Shaping a minibinder against a Bacteroidota histidine kinase

The surface covered by this binder lay mostly on the loops of a histidine kinase from Bacteroidota, where tyrosines, leucines and prolines sat among polar and charged side chains. The binder was a small helical protein of 73 residues.

The target sequence: MSNPQWHIGCSGFHYKEWKEIFYPKGLPQRLWLDHYCKHFNTLELNVTFYRFPQLSFLLNWYQKTPANFSFAVKAPRLITHYKKFKAVESPLGDFYATIQEGLKEKLGCVLFQLPAQIHFSEEVLQKIVQHLNPAFVNVVEFRHSSWWQMKVRDTLSRHNISFCGISHPLLPDDVVVNTETVYYRFHGVPHLYYSVYNDSFLQLVVNAIQKAKQAKQIFIYFNNTAQTAAIQNAQYVQQLLTS

The starting binder: MHSLDELLAELRKILEALGVEDPEMVLLVFEKQFRDFMKRRYGEGAPDVMTEEEYREFMKEYPQYAAWFAKGQ

Structure prediction before any mutation:
Amino acid sequence: MSNPQWHIGCSGFHYKEWKEIFYPKGLPQRLWLDHYCKHFNTLELNVTFYRFPQLSFLLNWYQKTPANFSFAVKAPRLITHYKKFKAVESPLGDFYATIQEGLKEKLGCVLFQLPAQIHFSEEVLQKIVQHLNPAFVNVVEFRHSSWWQMKVRDTLSRHNISFCGISHPLLPDDVVVNTETVYYRFHGVPHLYYSVYNDSFLQLVVNAIQKAKQAKQIFIYFNNTAQTAAIQNAQYVQQLLTS
Amino acid sequence: MHSLDELLAELRKILEALGVEDPEMVLLVFEKQFRDFMKRRYGEGAPDVMTEEEYREFMKEYPQYAAWFAKGQ
């Protein structure tokens, strides 16, 4: 029996809606990351979806976070949404090189979110497998229910690519354990980005992950960040794991 | 009477005023929730228009939408 490493945090942290609730009154924004790191051991970088990451900004985040802190990095939408894994060798190679150099040993997972209009096809599955660099801990988040099938899980598993579990109003919410790395994202149900999850649902997800003997590291990110639900829910999951 | 198209148009205005980054996804979720609610009530072929009673019951089930539509008046 081994104790897997649990990484519990939020998608992003720079939210004005968290002022005077999570961030103390008067805390300057330049200290928000420092405050976040006092409460959470991981962060999913989501700004990298909208803007290709710059090395200098990643090095700054590396220096500002504790030695045992980890990052998940969301891949740029250029790769997953605009190019849809077609002719992406150069930007994908640049992306991997930049995040490795910037975040070093604090780099945890690399998250590739596909758009909802990409339904399951063998062609797309093979493009994913061919392009993702196995030297990294790769995670794929699908946004259409057609991807929830054993063939997809097994194919990704053979290439050590984790199938991202998700709580989203339009998708199945199964915990999926297809590699030694478990990745689960909470987007807010029934109100996307807004809903606070009830304790029983969070317990159900955590229990399902705990039953997975092969899991060695777990990454859980709350994206219900439009108000303060993500803070409350992430802290509750942390409490479950220390009890 | 509250039609799906009218509610989607009003919700879009609300989401834009609030500065929601991905309003199209919220609208898709709303549409599915509207249709699921009406399908539970009428089955296949459910109308795209709620009575006042159905609207009230829908907004009771989805309080965030109730809050948003109340502020949009």
């Amino acid at each position: 029996m081994s104790n897997p490493q649990w990484h519990i945090g939020c998608s992003g942290f720079h939210y004005k809606e968290w002022k005077e609730i999570f961030y103390p009154k008067g805390l300057p924004q330049r200290l928000w990351l420092d405050h976040y790191c006092k409460h959470f051991n991981t962060l999913e970088l989501n700004v990298t979806f909208y803007r290709f990451p710059q090395l200098s900004f990643l090095l700054n985040w590396y220096q500002k976070t504790p030695a045992n802190f980890s990052f998940a990095v969301k891949a740029p939408r250029l790769i997953t949404h605009y190019k849809k894994f077609k002719a992406v060798e150069s930007p994908l190679g640049d992306f991997y090189a930049t995040i490795q150099e910037g975040l070093k040993e604090k780099l945890g997972c690399v998250l590739f979110q596909l758009p909802a209009q990409i339904h399951f096809s063998e062609e797309v599955l093979q493009k994913i497998v061919q392009h993702l660099n196995p030297a990294f801990v790769n995670v794929v988040e699908f946004r259409h229910s057609s991807w929830w099938q054993m063939k997809v899980r097994d194919t990704l598993s053979r290439h050590n690519i984790s199938f991202c579990g998700i709580s989203h109003p339009l998708l199945p919410d199964d915990v999926v354990v297809n590699t030694e790395t478990v990745y689960y994202r909470f987007h807010g149900v029934p109100h996307l980005y807004y809903s606070v999850y009830n304790d029983s649902f969070l317990q159900l997800v955590v229990n399902a992950i705990q039953k997975a003997k092969q899991a060695k590291q777990i990454f859980i990110y709350f994206n219900n960040t439009a108000q303060t639900a993500a803070i409350q829910n992430a802290q509750y999951v942390q409490q479950l794991l220390t009890s | 009477m509250h039609s799906l198209d009218e509610l989607l148009a009003e919700l879009r205005k609300i989401l834009e005023a609030l500065g929601v980054e991905d309003p199209e996804m919220v609208l898709l979720v709303f549409e599915k929730q509207f249709r699921d609610f009406m399908k539970r009530r009428y089955g296949e072929g459910a109308p795209d228009v709620m009575t006042e009673e159905e609207y009230r019951e829908f907004m009771k089930e989805y309080p965030q939408y109730a809050a948003w539509f109340a502020k949009g008046q």

All structures and binding outcomes described here were computed, and none was measured. Each new design was made by editing the best design so far and was compared with it.

The first design changed Q to N at position 64, in the binder's fourth helix. Q64 had rested against target H191 and Y194, with a backbone hydrogen bond to H191. The edit was expected to help greatly, and it was kept. N64 still touched both rings and now hydrogen-bonded to the backbone of target L192. The binder shifted: its E21 left target Y50 for a salt bridge with K74 and a backbone hydrogen bond to Y193, and its D22 bonded to target Q113. The shorter amide probably allowed this new seating.

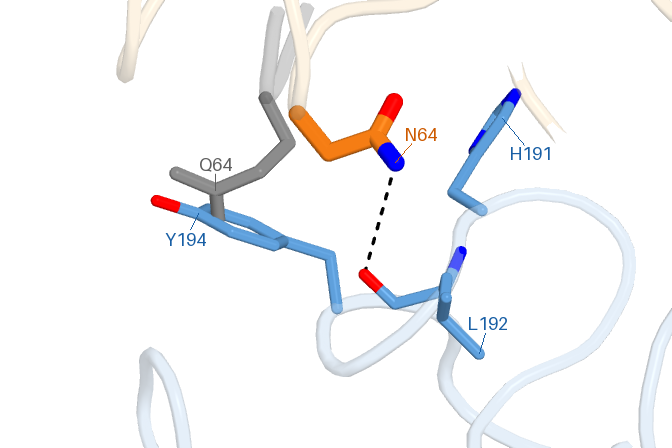
Q to N at position 64 near target H191, L192 and Y194, with the old binder laid onto the new pose, the old side chain gray, the new one orange and target residues blue. Here and below, any dashes link polar atoms that lie close in one sampled model; the text goes by what most predictions agree on, which may be fewer bonds.

The next design changed G to E at position 19, E to M at 21, L to A at 28 and V to L at 29. Binder E21 had formed salt bridges with target K74 and R143, and V29 had lain against target P169 and L170. G19 had grazed target Y50, and L28 target A116 and L170. Together the edits were expected to hurt badly. The binder moved, with E19 pairing with target R77 and M21 lying against target F49 and K74, while binder D22 lost its bonds. The new salt bridge apparently could not replace those given up.

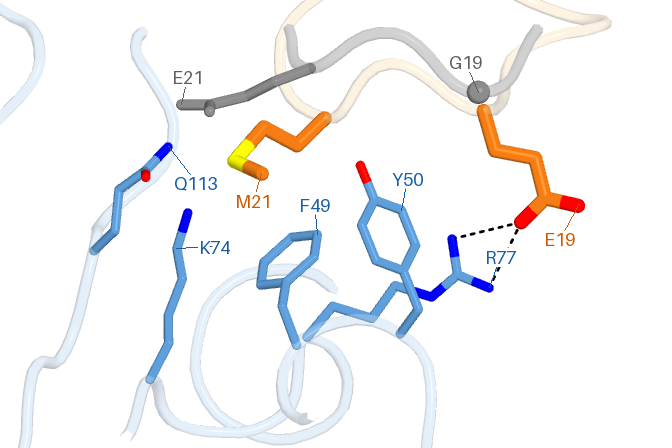
E to M at position 21 and G to E at 19 near target F49, Y50, K74 and R77, with the old binder laid onto the new pose.

Changing A to E at position 67, where alanine had touched target Y194, was expected to make little difference and was not kept. The glutamate hydrogen-bonded to target Y194 and Q227, but such bonds may barely repay the cost of displacing water.

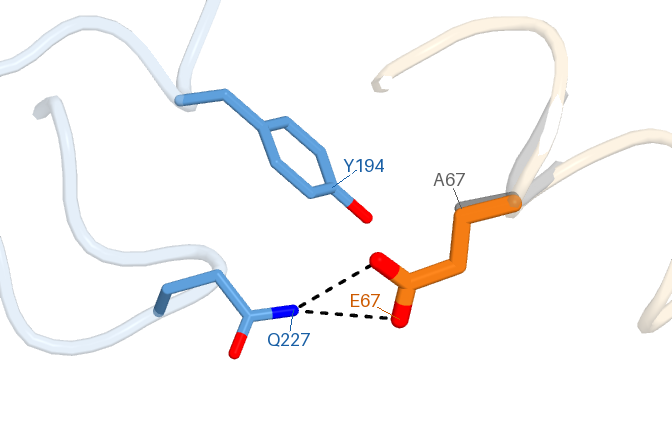
A to E at position 67 beside target Y194 and Q227.

Another design combined E to L at position 21, E to Q at 24, L to M at 28 and E to Q at 61. Besides the salt bridges of E21 and the light touch of L28, the old residues had offered a brush with target Q117 from E24 and a backbone hydrogen bond to target H191 from E61. This set was expected to hurt severely. The binder could not be placed reliably, plausibly because leucine cannot pair with the target's positive charges.

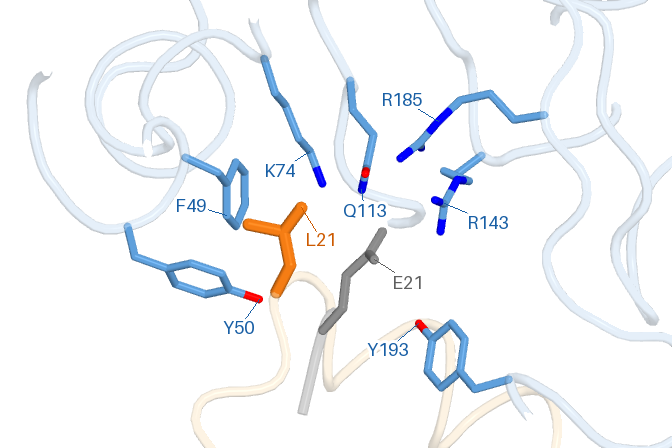
E to L at position 21, laid onto the earlier pose near target K74, R143 and Y193.

Then came E to R at position 21, D to Y at 22, M to V at 25 and L to A at 28. Both acids had paired with target R143, and M25 had nestled against target R143, H168, L170 and L171. The edits were expected to hurt greatly. No dependable complex emerged, and an arginine facing target K74 and R143 may have been repelled.

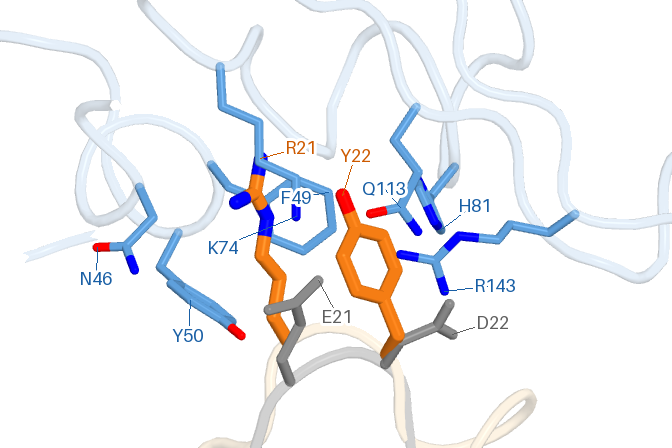
E to R at position 21 and D to Y at 22, laid onto the earlier pose near target K74, Q113 and R143.

In the binder's second helix, V to W at position 26 replaced a side chain seated against target L192 and Y193. This edit alone was expected to hurt badly. It left no convincing bound arrangement, suggesting that the site had no room for so large a ring.

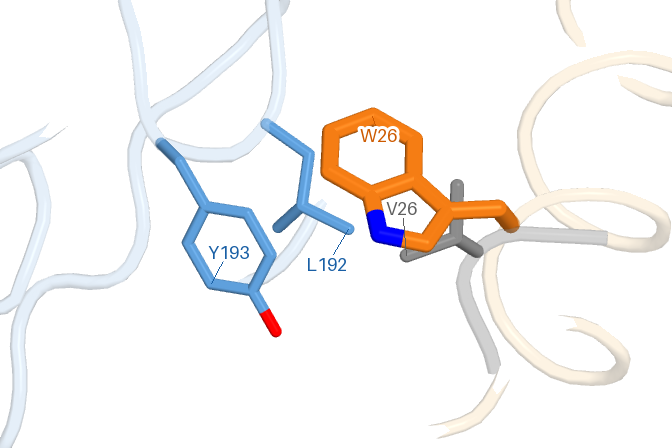
V to W at position 26 beside target L192 and Y193.

The following design changed Q to N at position 33, Y to K at 42, P to K at 47 and Y to F at 65. Only Q33 had held a steady contact, a hydrogen bond to the backbone of target P190. The combination was expected to hurt considerably. That bond vanished, and binder V26 lost touch with target Y193. Asparagine may have been too short to reach, though the other edits could have disturbed the fold.

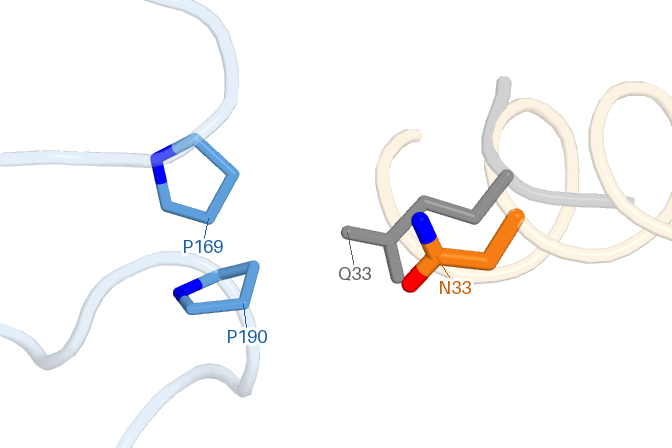
Q to N at position 33 near target P169 and P190.

Next were L to M at position 8, M to Y at 25, E to K at 31 and N back to Q at 64. L8 and E31 had no lasting target contacts, while M25 had sat beside target H168 and N64 had bonded to target L192. These edits were expected to hurt greatly, and the binder's placement became uncertain. Undoing the earlier gain at 64 probably contributed, perhaps along with crowding at 25.

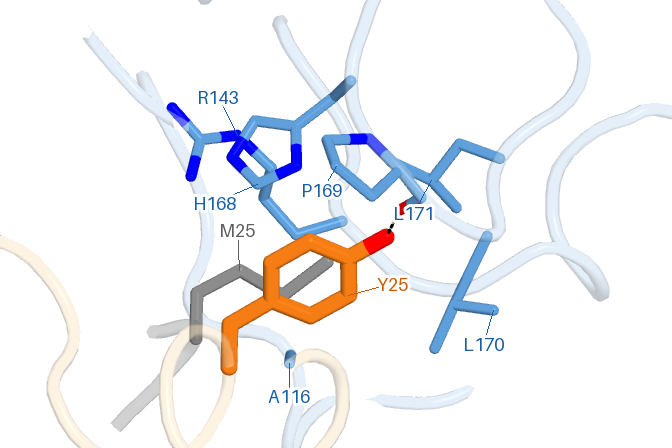
M to Y at position 25 among target R143, H168, L170 and L171.

A further design changed G to A at position 19, L to M at 28, V to S at 29 and A to E at 67. G19 and L28 had only skimmed the target, whereas V29 had covered target P169 and L170, and A67 target Y194. The result was expected to hurt. M28 settled against target L170, but S29 no longer reached target P169. Trading a nonpolar side chain for a small polar one was a likely cost.

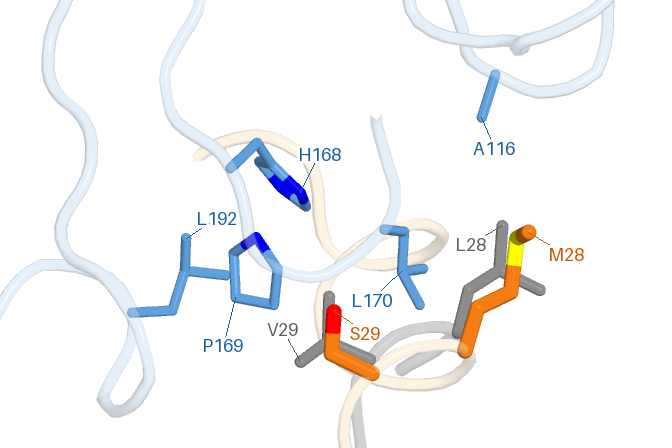
V to S at position 29 and L to M at 28 near target A116, P169 and L170.

G to V at position 19, V to E at 26, V to L at 29 and A to L at 67 came together. The two old valines had faced target P169, L170, L192 and Y193. This design was expected to hurt severely, and it yielded no trustworthy placement. Putting a charge against the nonpolar surface opposite binder position 26 was one possible cause.

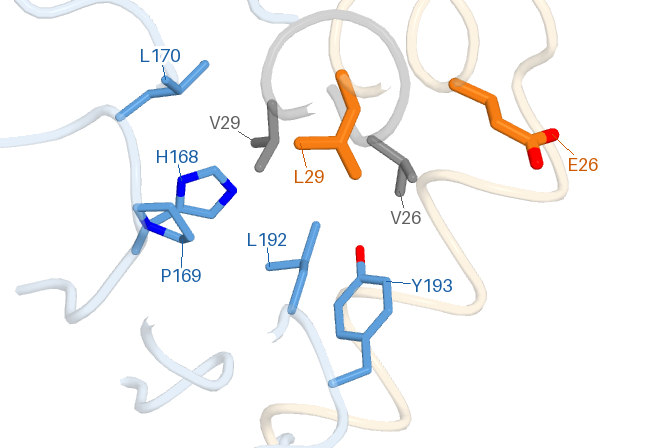
V to E at position 26 and V to L at 29, laid onto the earlier pose near target P169, L170, L192 and Y193.

On its own, E to Q at position 24 altered a residue that had just brushed target Q117. It was expected neither to help nor to hurt, and was dropped. Glutamine made the same faint contact, so the charge there seemed unimportant.

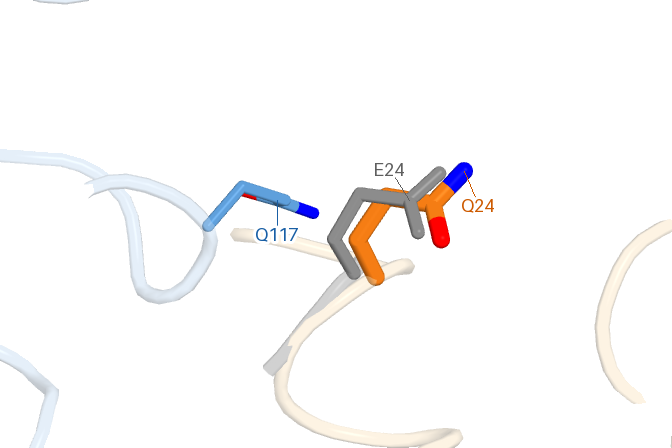
E to Q at position 24 beside target Q117.

L to G at position 28 removed a side chain in light contact with target A116 and L170. The edit was expected to hurt greatly. Binder E21 lost its backbone bond to target Y193, and N64 its bond to target L192, although new contacts appeared at target F49 and Y50. Flexible glycine may have loosened the second helix and unsettled contacts well beyond its own.

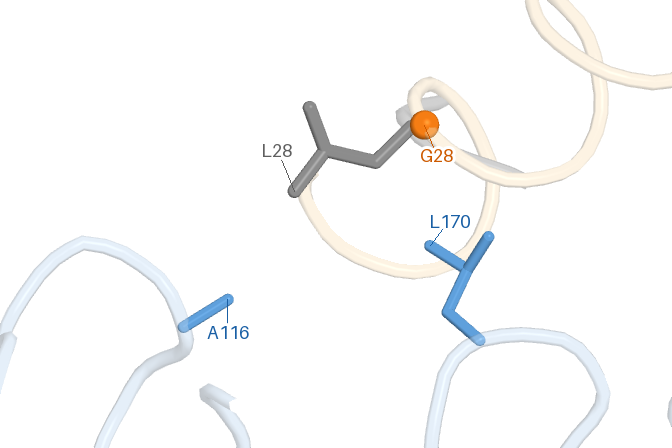
L to G at position 28 near target A116 and L170.

The next design changed A to P at position 9, F to M at 30, V to R at 49 and A to E at 67. Of these, only A67 had steadily touched the target, at Y194. The set was expected to help, and all four edits entered the best design so far. E67 again bonded to target Y194 and Q227, while the others made no lasting contact. Since E67 alone had changed little, the contacts did not explain the gain.

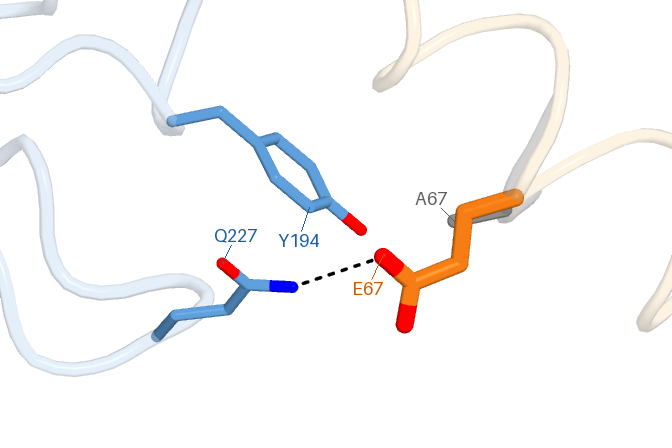
A to E at position 67 with target Y194 and Q227.

R to K at position 35, a second-helix site without a steady target partner, was expected to leave binding much as it was and was not retained. Lysine found no partner either and preserved the charge.

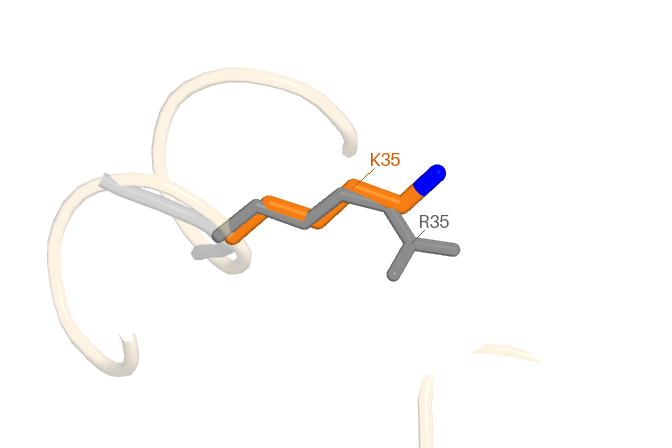
R to K at position 35, with no target residue close enough to draw.

Another design changed E to R at position 21, L to A at 28, V to A at 29 and E to Q at 61. E21 had paired with target K74 and R143, L28 and V29 had bordered target L170, and E61 had bonded to target H191. The edits were expected to hurt badly. No reliable complex was found, possibly because a reversed charge came together with thinner nonpolar contact.

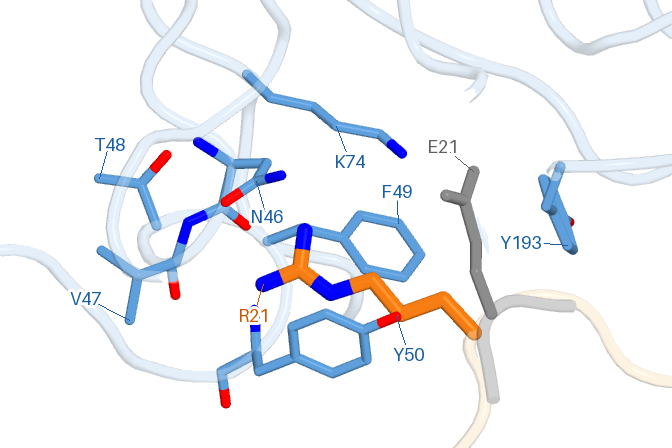
E to R at position 21, laid onto the earlier pose near target F49, Y50, K74 and Y193.

L to K at position 8, E to D at 24, Y to R at 42 and Y to F at 65 all replaced residues then lacking steady target contacts. They were expected to help and were carried forward together. D24 grazed target Q117, and binder V29 gained contact with target L192. A subtle adjustment of the helices may have been responsible, but no single edit could be credited.

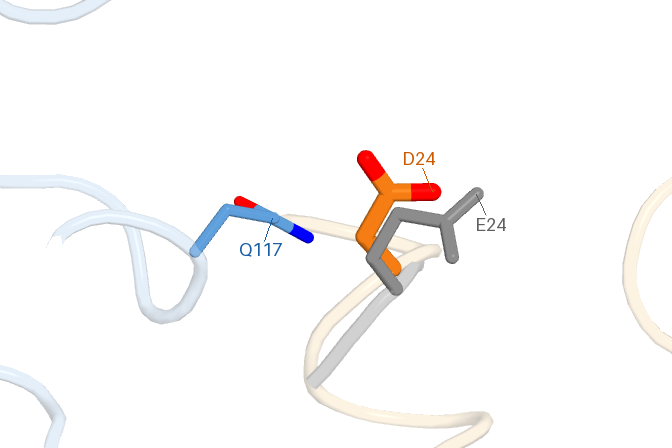
E to D at position 24 beside target Q117.

Then came M to E at position 25, R to K at 35, K to R at 39 and E to A at 61. M25 had lain against target R143, H168 and L170, and E61 had bonded to target H191, while the other two had no steady partners. This combination was expected to hurt. A61 kept the bond, which ran through the backbone. E25 gained a salt bridge with target R143 and a hydrogen bond to H168 but left L170, and binder V20 and E21 lost hold of target Y193. The new polar contacts may have drawn the binder's loop out of position.

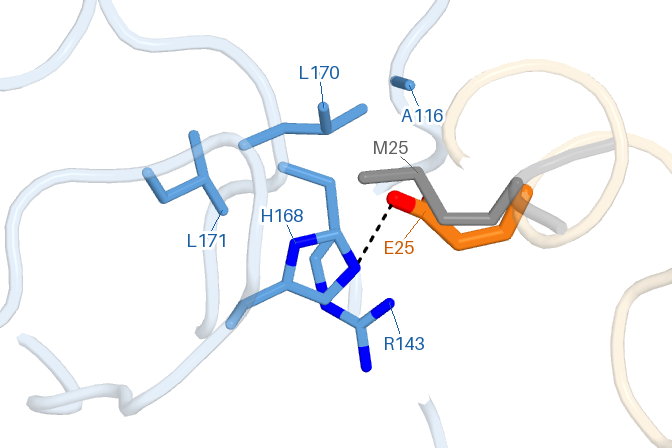
M to E at position 25 near target R143, H168 and L170.

A further design changed D to Y at position 22, D to N at 24, Q to E at 33 and Y to F at 62. The old residues had met target R143, Q117, P190 and H191, respectively. The edits were expected to hurt greatly, and the binder had no clear position on the target. Tyrosine could not keep the salt bridge, nor glutamate donate a hydrogen bond to a backbone carbonyl, so either loss may have mattered.

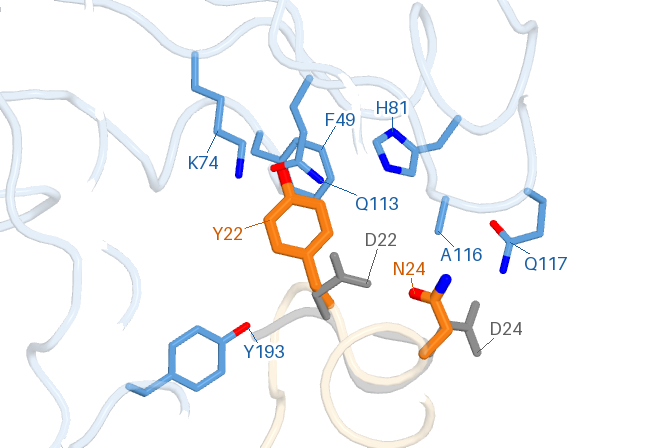
D to Y at position 22 and D to N at 24, laid onto the earlier pose near target K74, Q113 and Q117.

The best design overall differed from the start in carrying K8, P9, D24, M30, R42, R49, N64, F65 and E67. It was predicted to bind far better, with a confidently modelled interface.

Its sequence: MHSLDELKPELRKILEALGVEDPDMVLLVMEKQFRDFMKRRRGEGAPDRMTEEEYREFMKEYPNFAEWFAKGQ

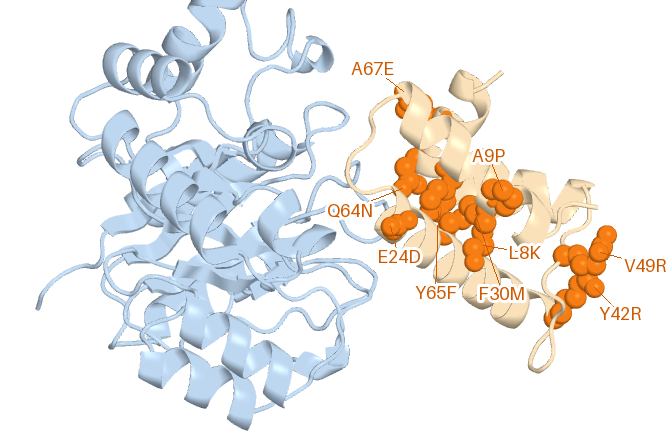
The whole final complex, with the target pale blue, the binder pale orange and side chains that differ from the start shown as orange spheres.

Against this target, the predictions favored an acidic binder loop, with E21 facing target K74, Y193 and N223, and D22 facing target R143. Along the second helix they favored nonpolar side chains of moderate size: M25 against target H168 and L170, V26 against target L192 and Y193, and V29 against target P169, L170 and L192. Binder Q33 supplied an amide long enough to reach the backbone of target P190. Position 64 favored the shorter asparagine, bonded to the backbone of target L192, while binder Y62, P63, E67 and W68 gathered around the rings of target H191, Y193 and Y194.

The clearest things to avoid in the binder were tryptophan at 26 and glycine at 28, each expected to hurt on its own. With less certainty, because the edits came in groups, the predictions also disfavored removing the acids at 21 and 22, replacing Q33, and putting charged or polar side chains at 25, 26 or 29.